# Fitting a minibinder to a dATP pyrophosphohydrolase

The starting design is a 92-residue helical minibinder that lays its second helix against a dATP pyrophosphohydrolase from Fodinibius. Structures are modelled, and every verdict on binding comes from computation, not experiment.

Target sequence, possibly a single domain: MERRLVDVYAYCFRKGEVELLVLKRAPHVIYSDQWRMIGGKVRQGEKAYTAGLRELREETGYVPKLFWTLPSVNHFYEASSDCIRHIPVFAAEVDPEESITLNHEHVDHKWISDEQISEHIQWPEQQRLMHLLIRILTQNQLLDEWILKK

Starting design: SYEEYFSQFAEGTPASLAIFVDQLEKDYDEIIRNGQLTEKSAQAPEYAEQAKALLEAGDLDGAIDKILQIQKALGYSEEVIKVAVDYVKARN

Here is the predicted structure of the unmutated complex.
């Protein structure tokens, strides 16, 4: 059965450095007590980037200052279904001074630096995408064509 | 909180149980996004469809049993599963 999914990496700038938002999973959901990024299902008739904006709002209450598509995807071979998953990845710049409003799936949040990624995120493909996001921003390589909302 | 999570389950209405199934389907999607779908967790969508059908038929006990099967397929601990069972039984 085809499921359309999206990943969203919210970030901010603090003291000139990029920091990523990670959310702590509640005890009653899968991956309980683990730190994870935002994401979810694309609804019927919904564009992937619209689902990304919706998931960001639902999980954090944030409306981003800038929303853009990474020039890469969360992709891997899935042996149980014998398919290649291609999950679109979006980046969302948010204001860390705005109060976060977590839904029931998460119990905490934290802002992490690039050096802290591997101790919080275990899946290598997600680590790669987080590092790519940070590299694009720190090397001023964000293209206008990738920007979806300002 | 997980108390809010279990209180939805304990209410036992078809609507509240349907919301619970939807949450478990979101958990399934998290497994996919993390590249960790297995033959066991891949069973969850079929159990979810069965739970929804039982809810539509008014068989709430059957739906609860299927919800517990979704949780097992997704790899929830026996402790979490037991708490859900005990919460439902306390309401009866």
């Amino acid at each position: 059965m085809e499921r359309r999914l999206v990943d969203v990496y919210a970030y901010c700038f603090r003291k000139g450095e990029v920091e990523l938002l990670v959310l702590k999973r509640a005890p009653h959901v899968i991956y309980s007590d683990q730190w994870r990024m935002i994401g979810g299902k694309v609804r019927q008739g919904e564009k992937a980037y619209t689902a990304g904006l919706r998931e960001l709002r639902e999980e954090t209450g944030y409306v981003p200052k800038l929303f853009w598509t990474l020039p890469s995807v969360n992709h891997f071979y899935e042996a149980s279904s014998d398919c290649i998953r291609h999950i679109p990845v979006f980046a969302a710049e948010v204001d860390p001074e705005e109060s976060i409003t977590l839904n029931h799936e998460h119990v905490d949040h934290k802002w992490i630096s690039d050096e802290q990624i591997s101790e919080h995120i275990q899946w290598p493909e997600q680590q790669r995408l987080m590092h790519l996001l940070i590299r694009i921003l720190t090397q001023n390589q964000l293209l206008d064509e990738w920007i979806l909302k300002k | 909180s997980y108390e809010e999570y279990f209180s939805q389950f304990a209410e036992g209405t078809p609507a509240s149980l349907a919301i619970f199934v939807d949450q478990l389907e979101k958990d399934y999607d998290e497994i996919i996004r993390n590249g960790q779908l297995t033959e066991k967790s891949a069973q969850a969508p079929e159990y979810a469809e069965q739970a929804k059908a039982l809810l539509e038929a008014g068989d709430l006990d059957g739906a609860i049993d299927k919800i517990l099967q979704i949780q097992k397929a997704l790899g929830y601990s026996e402790e979490v599963i037991k708490v859900a069972v005990d919460y439902v039984k306390a309401r009866n």

Along that helix, the binder's Asp27, Asp29 and Glu30 pair with the target's Arg25, Arg3 and Arg36, respectively, while the binder's Arg33 reaches across the target's strands to Asp7. The binder's first helix and its Tyr76 rest on a target loop running from Pro27 to Tyr31.

Each variant is built from the best design so far, the parent sequence. Substitutions are always on the binder, and target residues are identified as such.

## The second helix and its neighbours

The first variant changes Asp27 to Ala, Asn34 to Ile and Gly35 to Trp. Asp27 pairs with target Arg25, Asn34 hydrogen-bonds to target Arg36 and Gln126, and Gly35 grazes target Phe76 and Trp123. Predicted binding is sharply down against the parent sequence, and no reliable pose emerges. A lost salt bridge and added bulk are both plausible causes.

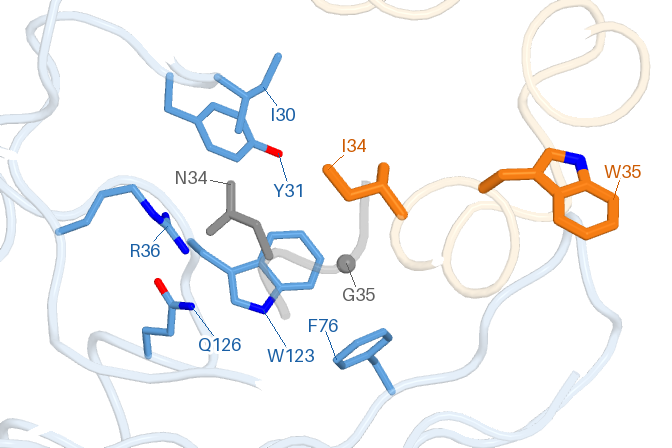
Asn34 to Ile and Gly35 to Trp, laid onto the parent's pose near target Tyr31, Arg36 and Trp123, with old side chains gray, new ones orange and target residues blue. In every panel, a dashed line is a polar contact in that particular model; the description keeps to bonds found in a majority of the models.

Next come Glu30 to Ala, Ile31 to Val, Glu39 to Arg and Leu74 to Tyr. Glu30 pairs with target Arg36, Ile31 lies against target Ile30 and Tyr31, and Glu39 and Leu74 only brush the target. Relative to the parent sequence, predicted binding deteriorates. Ala30 and Val31 keep only target Tyr31, so the missing charge pair and thinner packing may both matter.

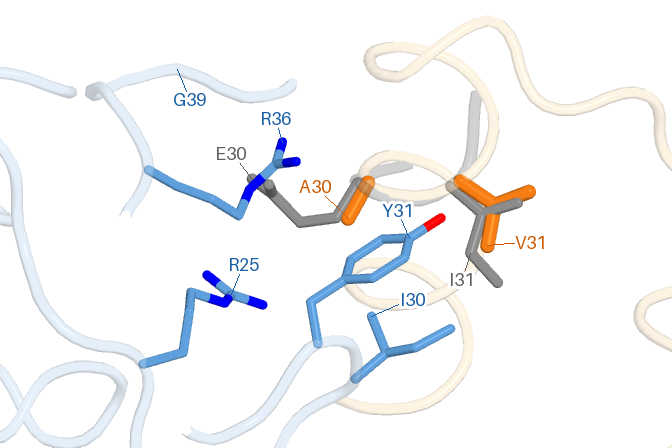
Glu30 to Ala and Ile31 to Val beside target Ile30, Tyr31 and Arg36.

Another variant combines Tyr2 to His, Tyr5 to Asn, Gln23 to Asn and Glu30 to Asp. Both tyrosines touch target His28, Gln23 hydrogen-bonds to target His104 and Glu105, and Glu30 sits by target Arg25 and Arg36. With these in place, modelled binding is about the same, and the parent sequence stays. Asp30 forms salt bridges to both arginines, perhaps offsetting the contacts that Asn5 and Asn23 give up.

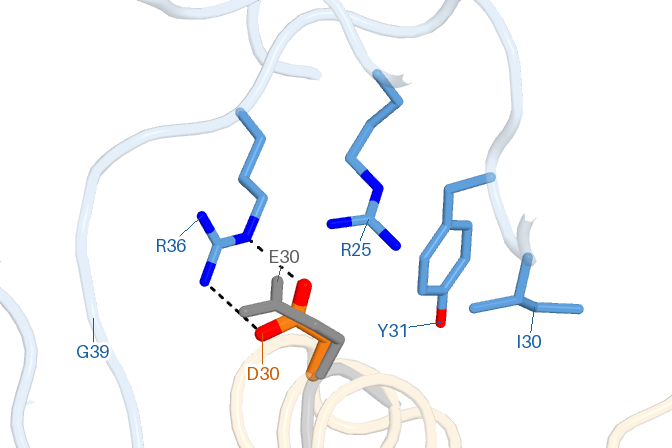
Glu30 to Asp with target Arg25, Tyr31 and Arg36.

Consider Ile31 to Val, Asn34 to Ala and Val85 to Glu. Ile31 and Asn34 both lean on target Tyr31, Asn34 adds its hydrogen bonds, and Val85 is off the interface. This set improves predicted binding and becomes the parent sequence. Val31 retains target Ile30 and Tyr31, Ala34 keeps only Tyr31, and Glu85 makes no lasting contact. The contacts don't explain the gain, though alanine may suit both the helix and a tight space.

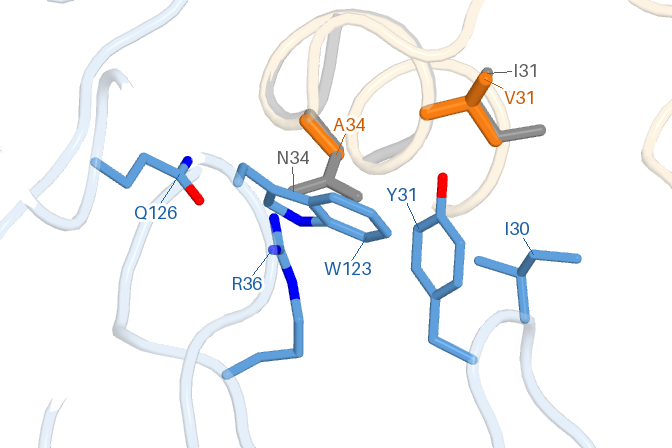
Asn34 to Ala and Ile31 to Val near target Ile30, Tyr31 and Trp123.

The following variant tries Asp27 to Glu, Ile32 to Met, Glu39 to Asp and Leu74 to Tyr. Besides its salt bridge, Asp27 now hydrogen-bonds to the backbone of target Ile30. Ile32 rests on target Leu5 and Arg85, and the other two are peripheral. In brief, the prediction is much worse. No dependable pose is found although every charge is preserved, suggesting that side-chain length and shape matter too.

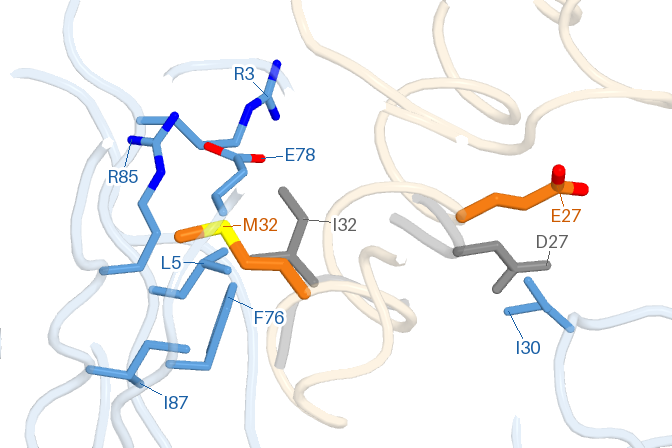
Ile32 to Met and Asp27 to Glu with target Leu5, Ile30 and Arg85.

Now take Tyr5 to Phe, Tyr28 to Leu, Glu30 to Asp and Ile32 to Leu. These positions meet the target at His28 and His104, at Arg3, at Arg25 and Arg36, and at Leu5 and Arg85, respectively. Computed binding is down against the parent sequence. Phe5 and Leu28 keep their partners, but Leu32 loses target Arg85, and this time Asp30 reaches neither arginine. The shorter acid seems to depend on its surroundings.

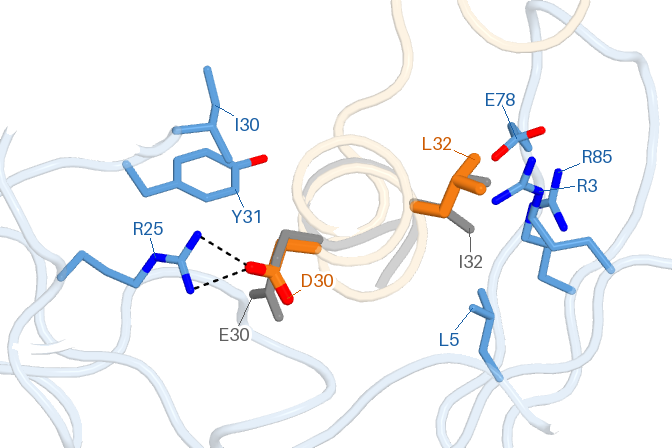
Ile32 to Leu and Glu30 to Asp near target Leu5, Arg25, Tyr31 and Arg85.

Asp27 to Tyr comes with Ala34 to Arg, Leu37 to Tyr and Leu74 to Ala. In the parent sequence, Asp27 holds target Arg25, Ala34 touches target Tyr31, Leu37 lies on target Glu78, and Leu74 skims target Ile30. Predicted binding deteriorates badly. Tyr27 touches only target Tyr31, Arg34 finds target Gln34 and Trp123, and Tyr37 adds target Phe76. The first helix also changes partners, suggesting that the binder shifts as it gains bulk and loses a salt bridge.

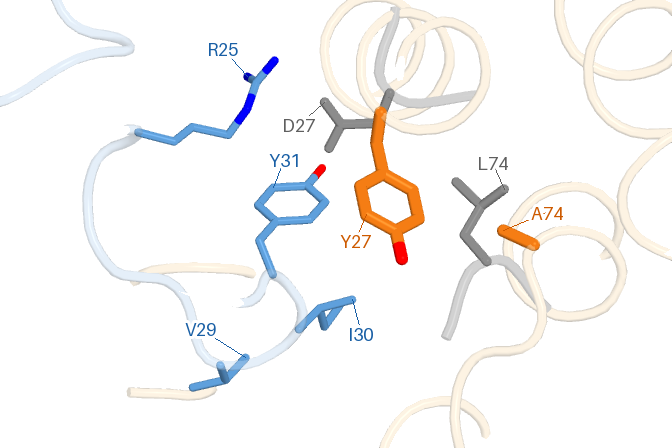
Asp27 to Tyr and Leu74 to Ala beside target Arg25, Val29, Ile30 and Tyr31.

## The target's strands and the loop beside them

The next substitutions are Tyr28 to Trp, Arg33 to Ile and Gln36 to Ala. Tyr28 covers target Arg3, and Gln36 touches target Tyr31. Arg33 packs against target Leu5, Gly39 and Ile87, pairs with Asp7, and hydrogen-bonds to the backbone of Val6 and Ile38. With these changes, binding is predicted to be far weaker. Trp28 stays on target Arg3, but Ile33 retains only target Leu5 and a backbone bond to Asn74. Isoleucine lacks arginine's reach and charged tip, which probably accounts for much of the drop.

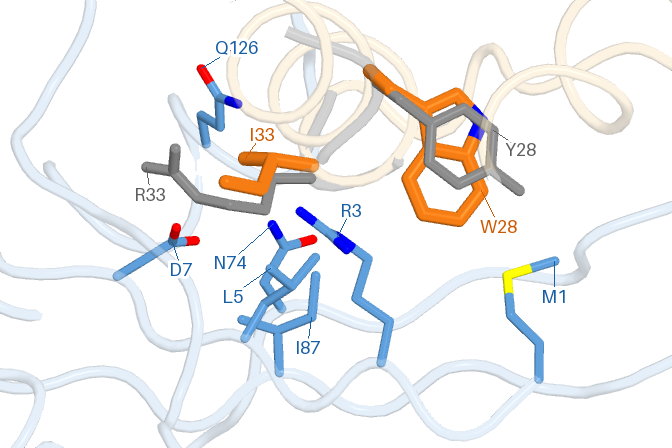
Arg33 to Ile and Tyr28 to Trp with target Arg3, Leu5, Asp7 and Ile87.

Consider Arg33 to Ile again, now with Ser1 to Lys, Asp29 to Glu and Ala34 to Phe. Ser1 is clear of the target, Asp29 pairs with target Arg3, and Ala34 meets target Tyr31 beside the Arg33 network. The combination greatly worsens predicted binding and yields no credible pose. A large ring may add crowding just where that network is removed.

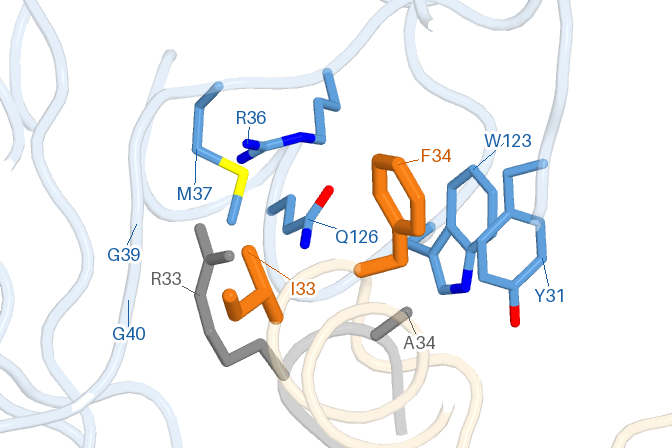
Arg33 to Ile and Ala34 to Phe near target Tyr31, Arg36, Gly39 and Trp123.

At the interface's edge, a variant makes Tyr2 to Arg, Phe6 to Leu, Tyr76 to Phe and Val80 to Thr. Tyr76 lies on target Val29 and Ile30, and the others touch target His28. In a word, the prediction is neutral, so the parent sequence stands. Phe76 keeps both partners, while contact with target His28 fades at the other three positions. The hydroxyl at 76 looks dispensable, and this rim looks forgiving.

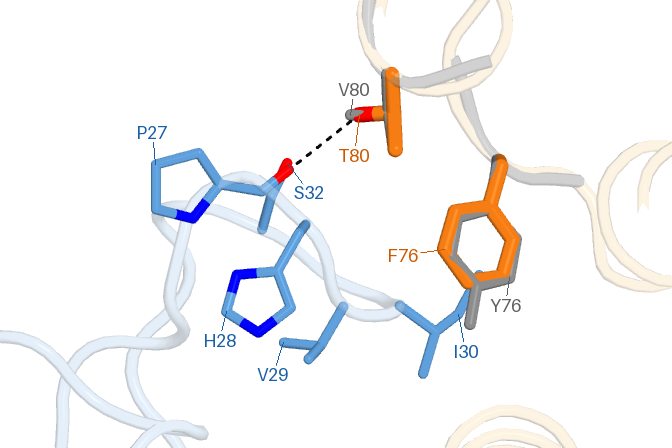
Tyr76 to Phe and Val80 to Thr along target Pro27, His28, Val29 and Ile30.

Then come Tyr28 to Trp, Arg33 to Ala and Thr38 to Asn, replacing the ring on target Arg3, the partner of target Asp7 and a faint contact with target Ser80. Modelled binding is down against the parent sequence. Trp28 and Asn38 behave like their predecessors, while Ala33 keeps only its backbone bonds to target Asn74 and Gln126. The drop is milder than in the Ile33 variants, perhaps because alanine leaves a gap without crowding anything.

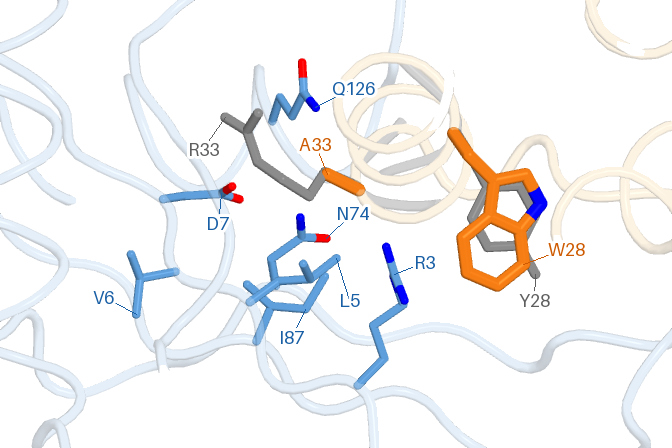
Arg33 to Ala and Tyr28 to Trp with target Arg3, Asp7, Asn74 and Gln126.

Arg33 to Val arrives with Ala34 to Trp, Gln36 to Tyr and Val80 to Asp. Arg33 spans the target's strands, Ala34 and Gln36 touch target Tyr31, and Val80 meets target His28. Predicted binding deteriorates steeply, with no settled pose. Valine cannot pair with target Asp7, and the new rings may not fit.

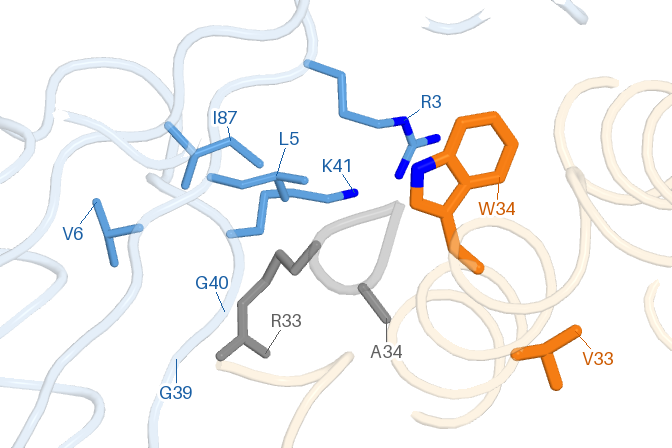
Arg33 to Val and Ala34 to Trp, laid onto the parent's pose near target Leu5, Val6, Gly39 and Ile87.

Another set is Asp27 to His, Glu30 to Leu, Ile32 to Leu and Leu74 to Arg. The acids pair with target Arg25 and Arg36, Ile32 sits on target Leu5 and Arg85, and Leu74 brushes target Ile30. With these in place, computed binding is much weaker and the pose is uncertain. Removing both acids probably leaves a positive patch of the target without partners.

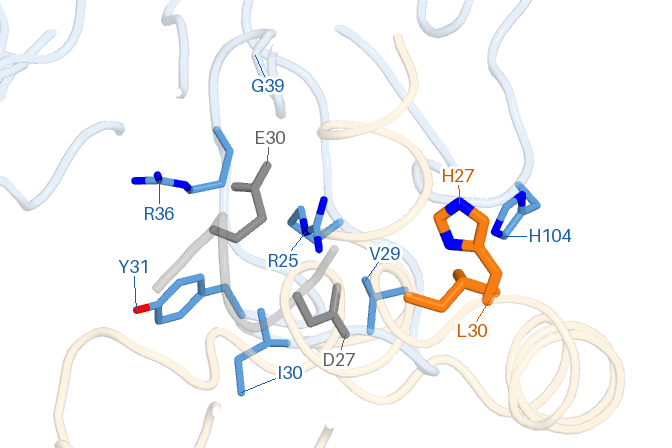
Asp27 to His and Glu30 to Leu, laid onto the parent's pose beside target Arg25, Tyr31 and Arg36.

## The rim and the flanks of the second helix

Consider Tyr2 to Ile, Gln23 to Asp, Tyr76 to Leu and Val88 to Leu. Tyr2 touches target Pro27 and His28, Gln23 hydrogen-bonds to target His104 and Glu105, Tyr76 covers target Val29 and Ile30, and Val88 is outside the interface. Together they improve predicted binding, and this variant becomes the parent sequence.

Leu76 keeps both hydrophobic partners, Ile2 keeps target Pro27, and Asp23 barely reaches the target. Meanwhile, the binder's Glu30 gains a salt bridge to target Arg25 and a backbone hydrogen bond to target Arg36. A trimmer rim may let the helix seat better, but no single substitution can take the credit.

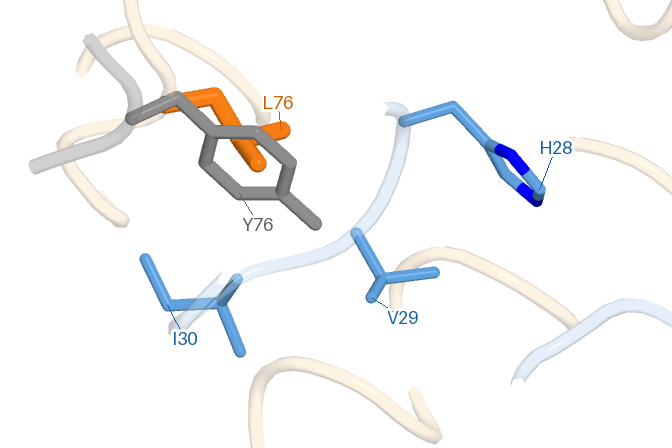
Tyr76 to Leu against target His28, Val29 and Ile30.

The next variant carries Glu25 to Pro, Arg33 to Tyr and Glu39 to Trp. Glu25 grazes target Arg3, Arg33 pairs with target Asp7, and Glu39 now rests on target Ser80. The prediction is much worse, without a trustworthy pose. Proline probably disturbs the helix, and tyrosine cannot supply arginine's charge.

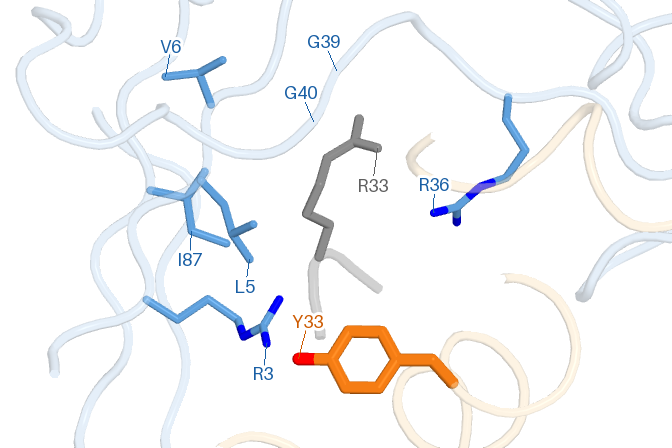
Arg33 to Tyr, laid onto the parent's pose among target Leu5, Val6, Gly39 and Ile87.

Tyr5 to Phe returns alongside Glu25 to Met, Tyr28 to Lys and Gly35 to Asn. Tyr5 touches target His28 and His104, Tyr28 covers target Arg3, and Glu25 and Gly35 make only glancing contacts. Predicted binding is down against the parent sequence. Phe5 keeps its partners and Asn35 gains a hydrogen bond to target Asn74, but Lys28 leaves target Arg3. Lost packing and repulsion between like charges may outweigh the new bond.

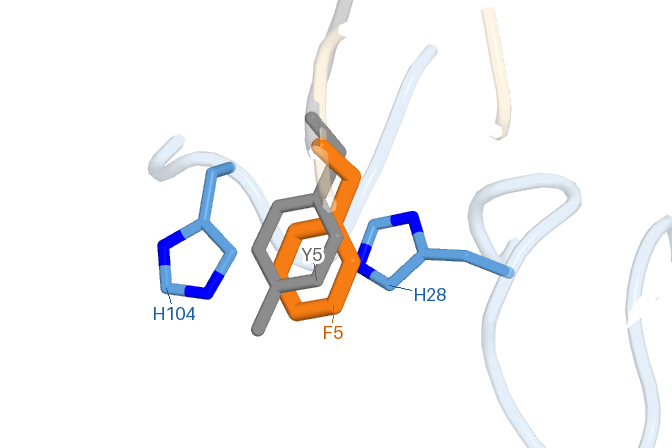
Tyr5 to Phe beside target His28 and His104.

Tyr28 to Arg is joined by Asp29 to Met, Leu37 to Asp and Thr38 to Asp. Tyr28 and Asp29 both engage target Arg3, Leu37 lies on target Glu78, and Thr38 skims target Ser80. Modelled binding deteriorates markedly. Neither Arg28 nor Met29 holds target Arg3, and Asp37 bonds to target Ser80 but sits close to the like-charged Glu78. Both flanks of the helix appear electrostatically mismatched.

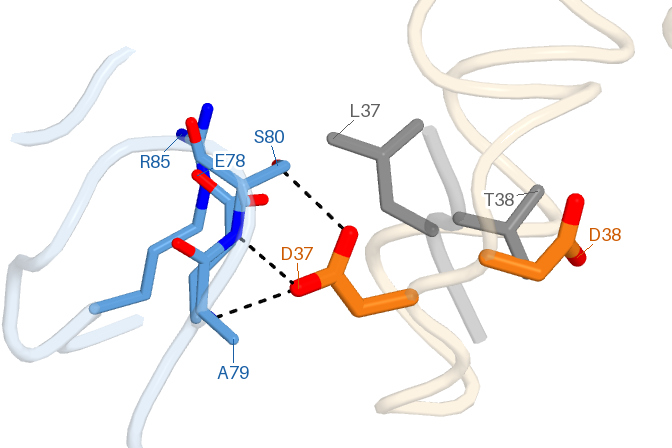
Leu37 to Asp and Thr38 to Asp near target Glu78, Ser80 and Arg85.

Arg33 to Tyr also appears with Ala34 to Ile, Leu37 to Asn and Leu74 to Pro. Arg33 has its usual network, Ala34 touches target Tyr31 and Trp123, Leu37 meets target Glu78, and Leu74 grazes target Ile30. With these in place, predicted binding is far weaker, and no convincing pose forms. The loss of arginine, crowding at 34 and a proline in the fourth helix could each contribute.

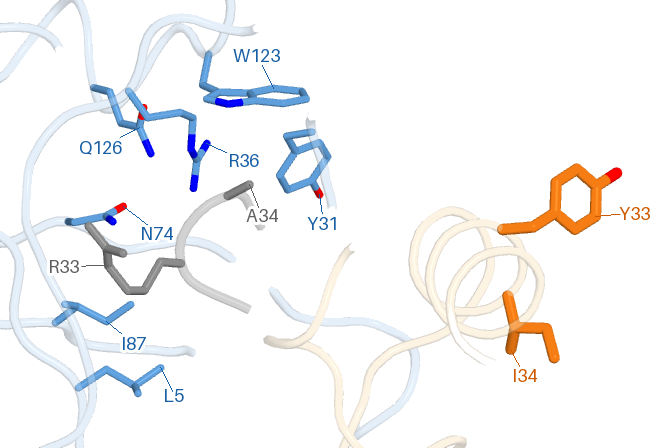
Arg33 to Tyr and Ala34 to Ile, laid onto the parent's pose near target Leu5, Tyr31, Ile87 and Trp123.

## The interface as a whole

The best design carries Ile31 to Val, Asn34 to Ala and Val85 to Glu, followed by Tyr2 to Ile, Gln23 to Asp, Tyr76 to Leu and Val88 to Leu. It is predicted to bind better than the start, with a confidently modelled interface.

Final design: SIEEYFSQFAEGTPASLAIFVDDLEKDYDEVIRAGQLTEKSAQAPEYAEQAKALLEAGDLDGAIDKILQIQKALGLSEEVIKVAEDYLKARN

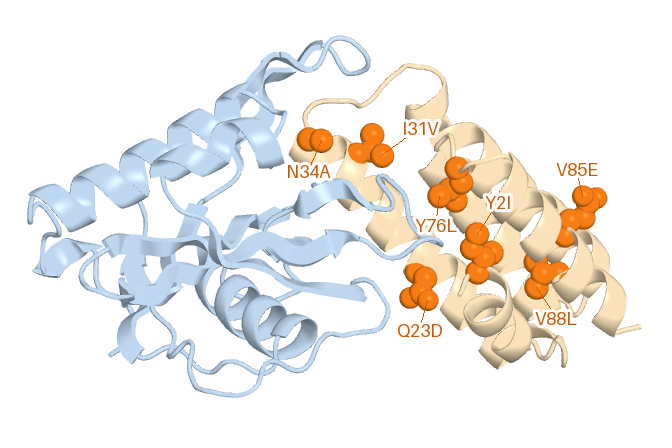
The final complex, with the target pale blue, the binder pale orange and side chains that differ from the start as orange spheres.

Every variant changes several residues, so these preferences are inferences. The predictions favor Arg33, reaching target Asp7 and the nearby backbone, and Asp27, holding target Arg25. Every variant that replaces either scores below its parent, even with glutamate at 27. They also favor acids at 29 and 30 for target Arg3 and Arg36, with glutamate the more dependable choice at 30.

Around these charges, the predictions favor Tyr28 on target Arg3, Ile32 on target Leu5 and Arg85, and Leu37 on target Glu78. Compact Val31 and Ala34 suit target Tyr31, and a hydrophobic residue at 76 suits target Val29 and Ile30. Binder positions 2 and 23 look more tolerant. The predictions argue against bulk at 34, positive charge at 28, an acid at 37 and prolines within the helices.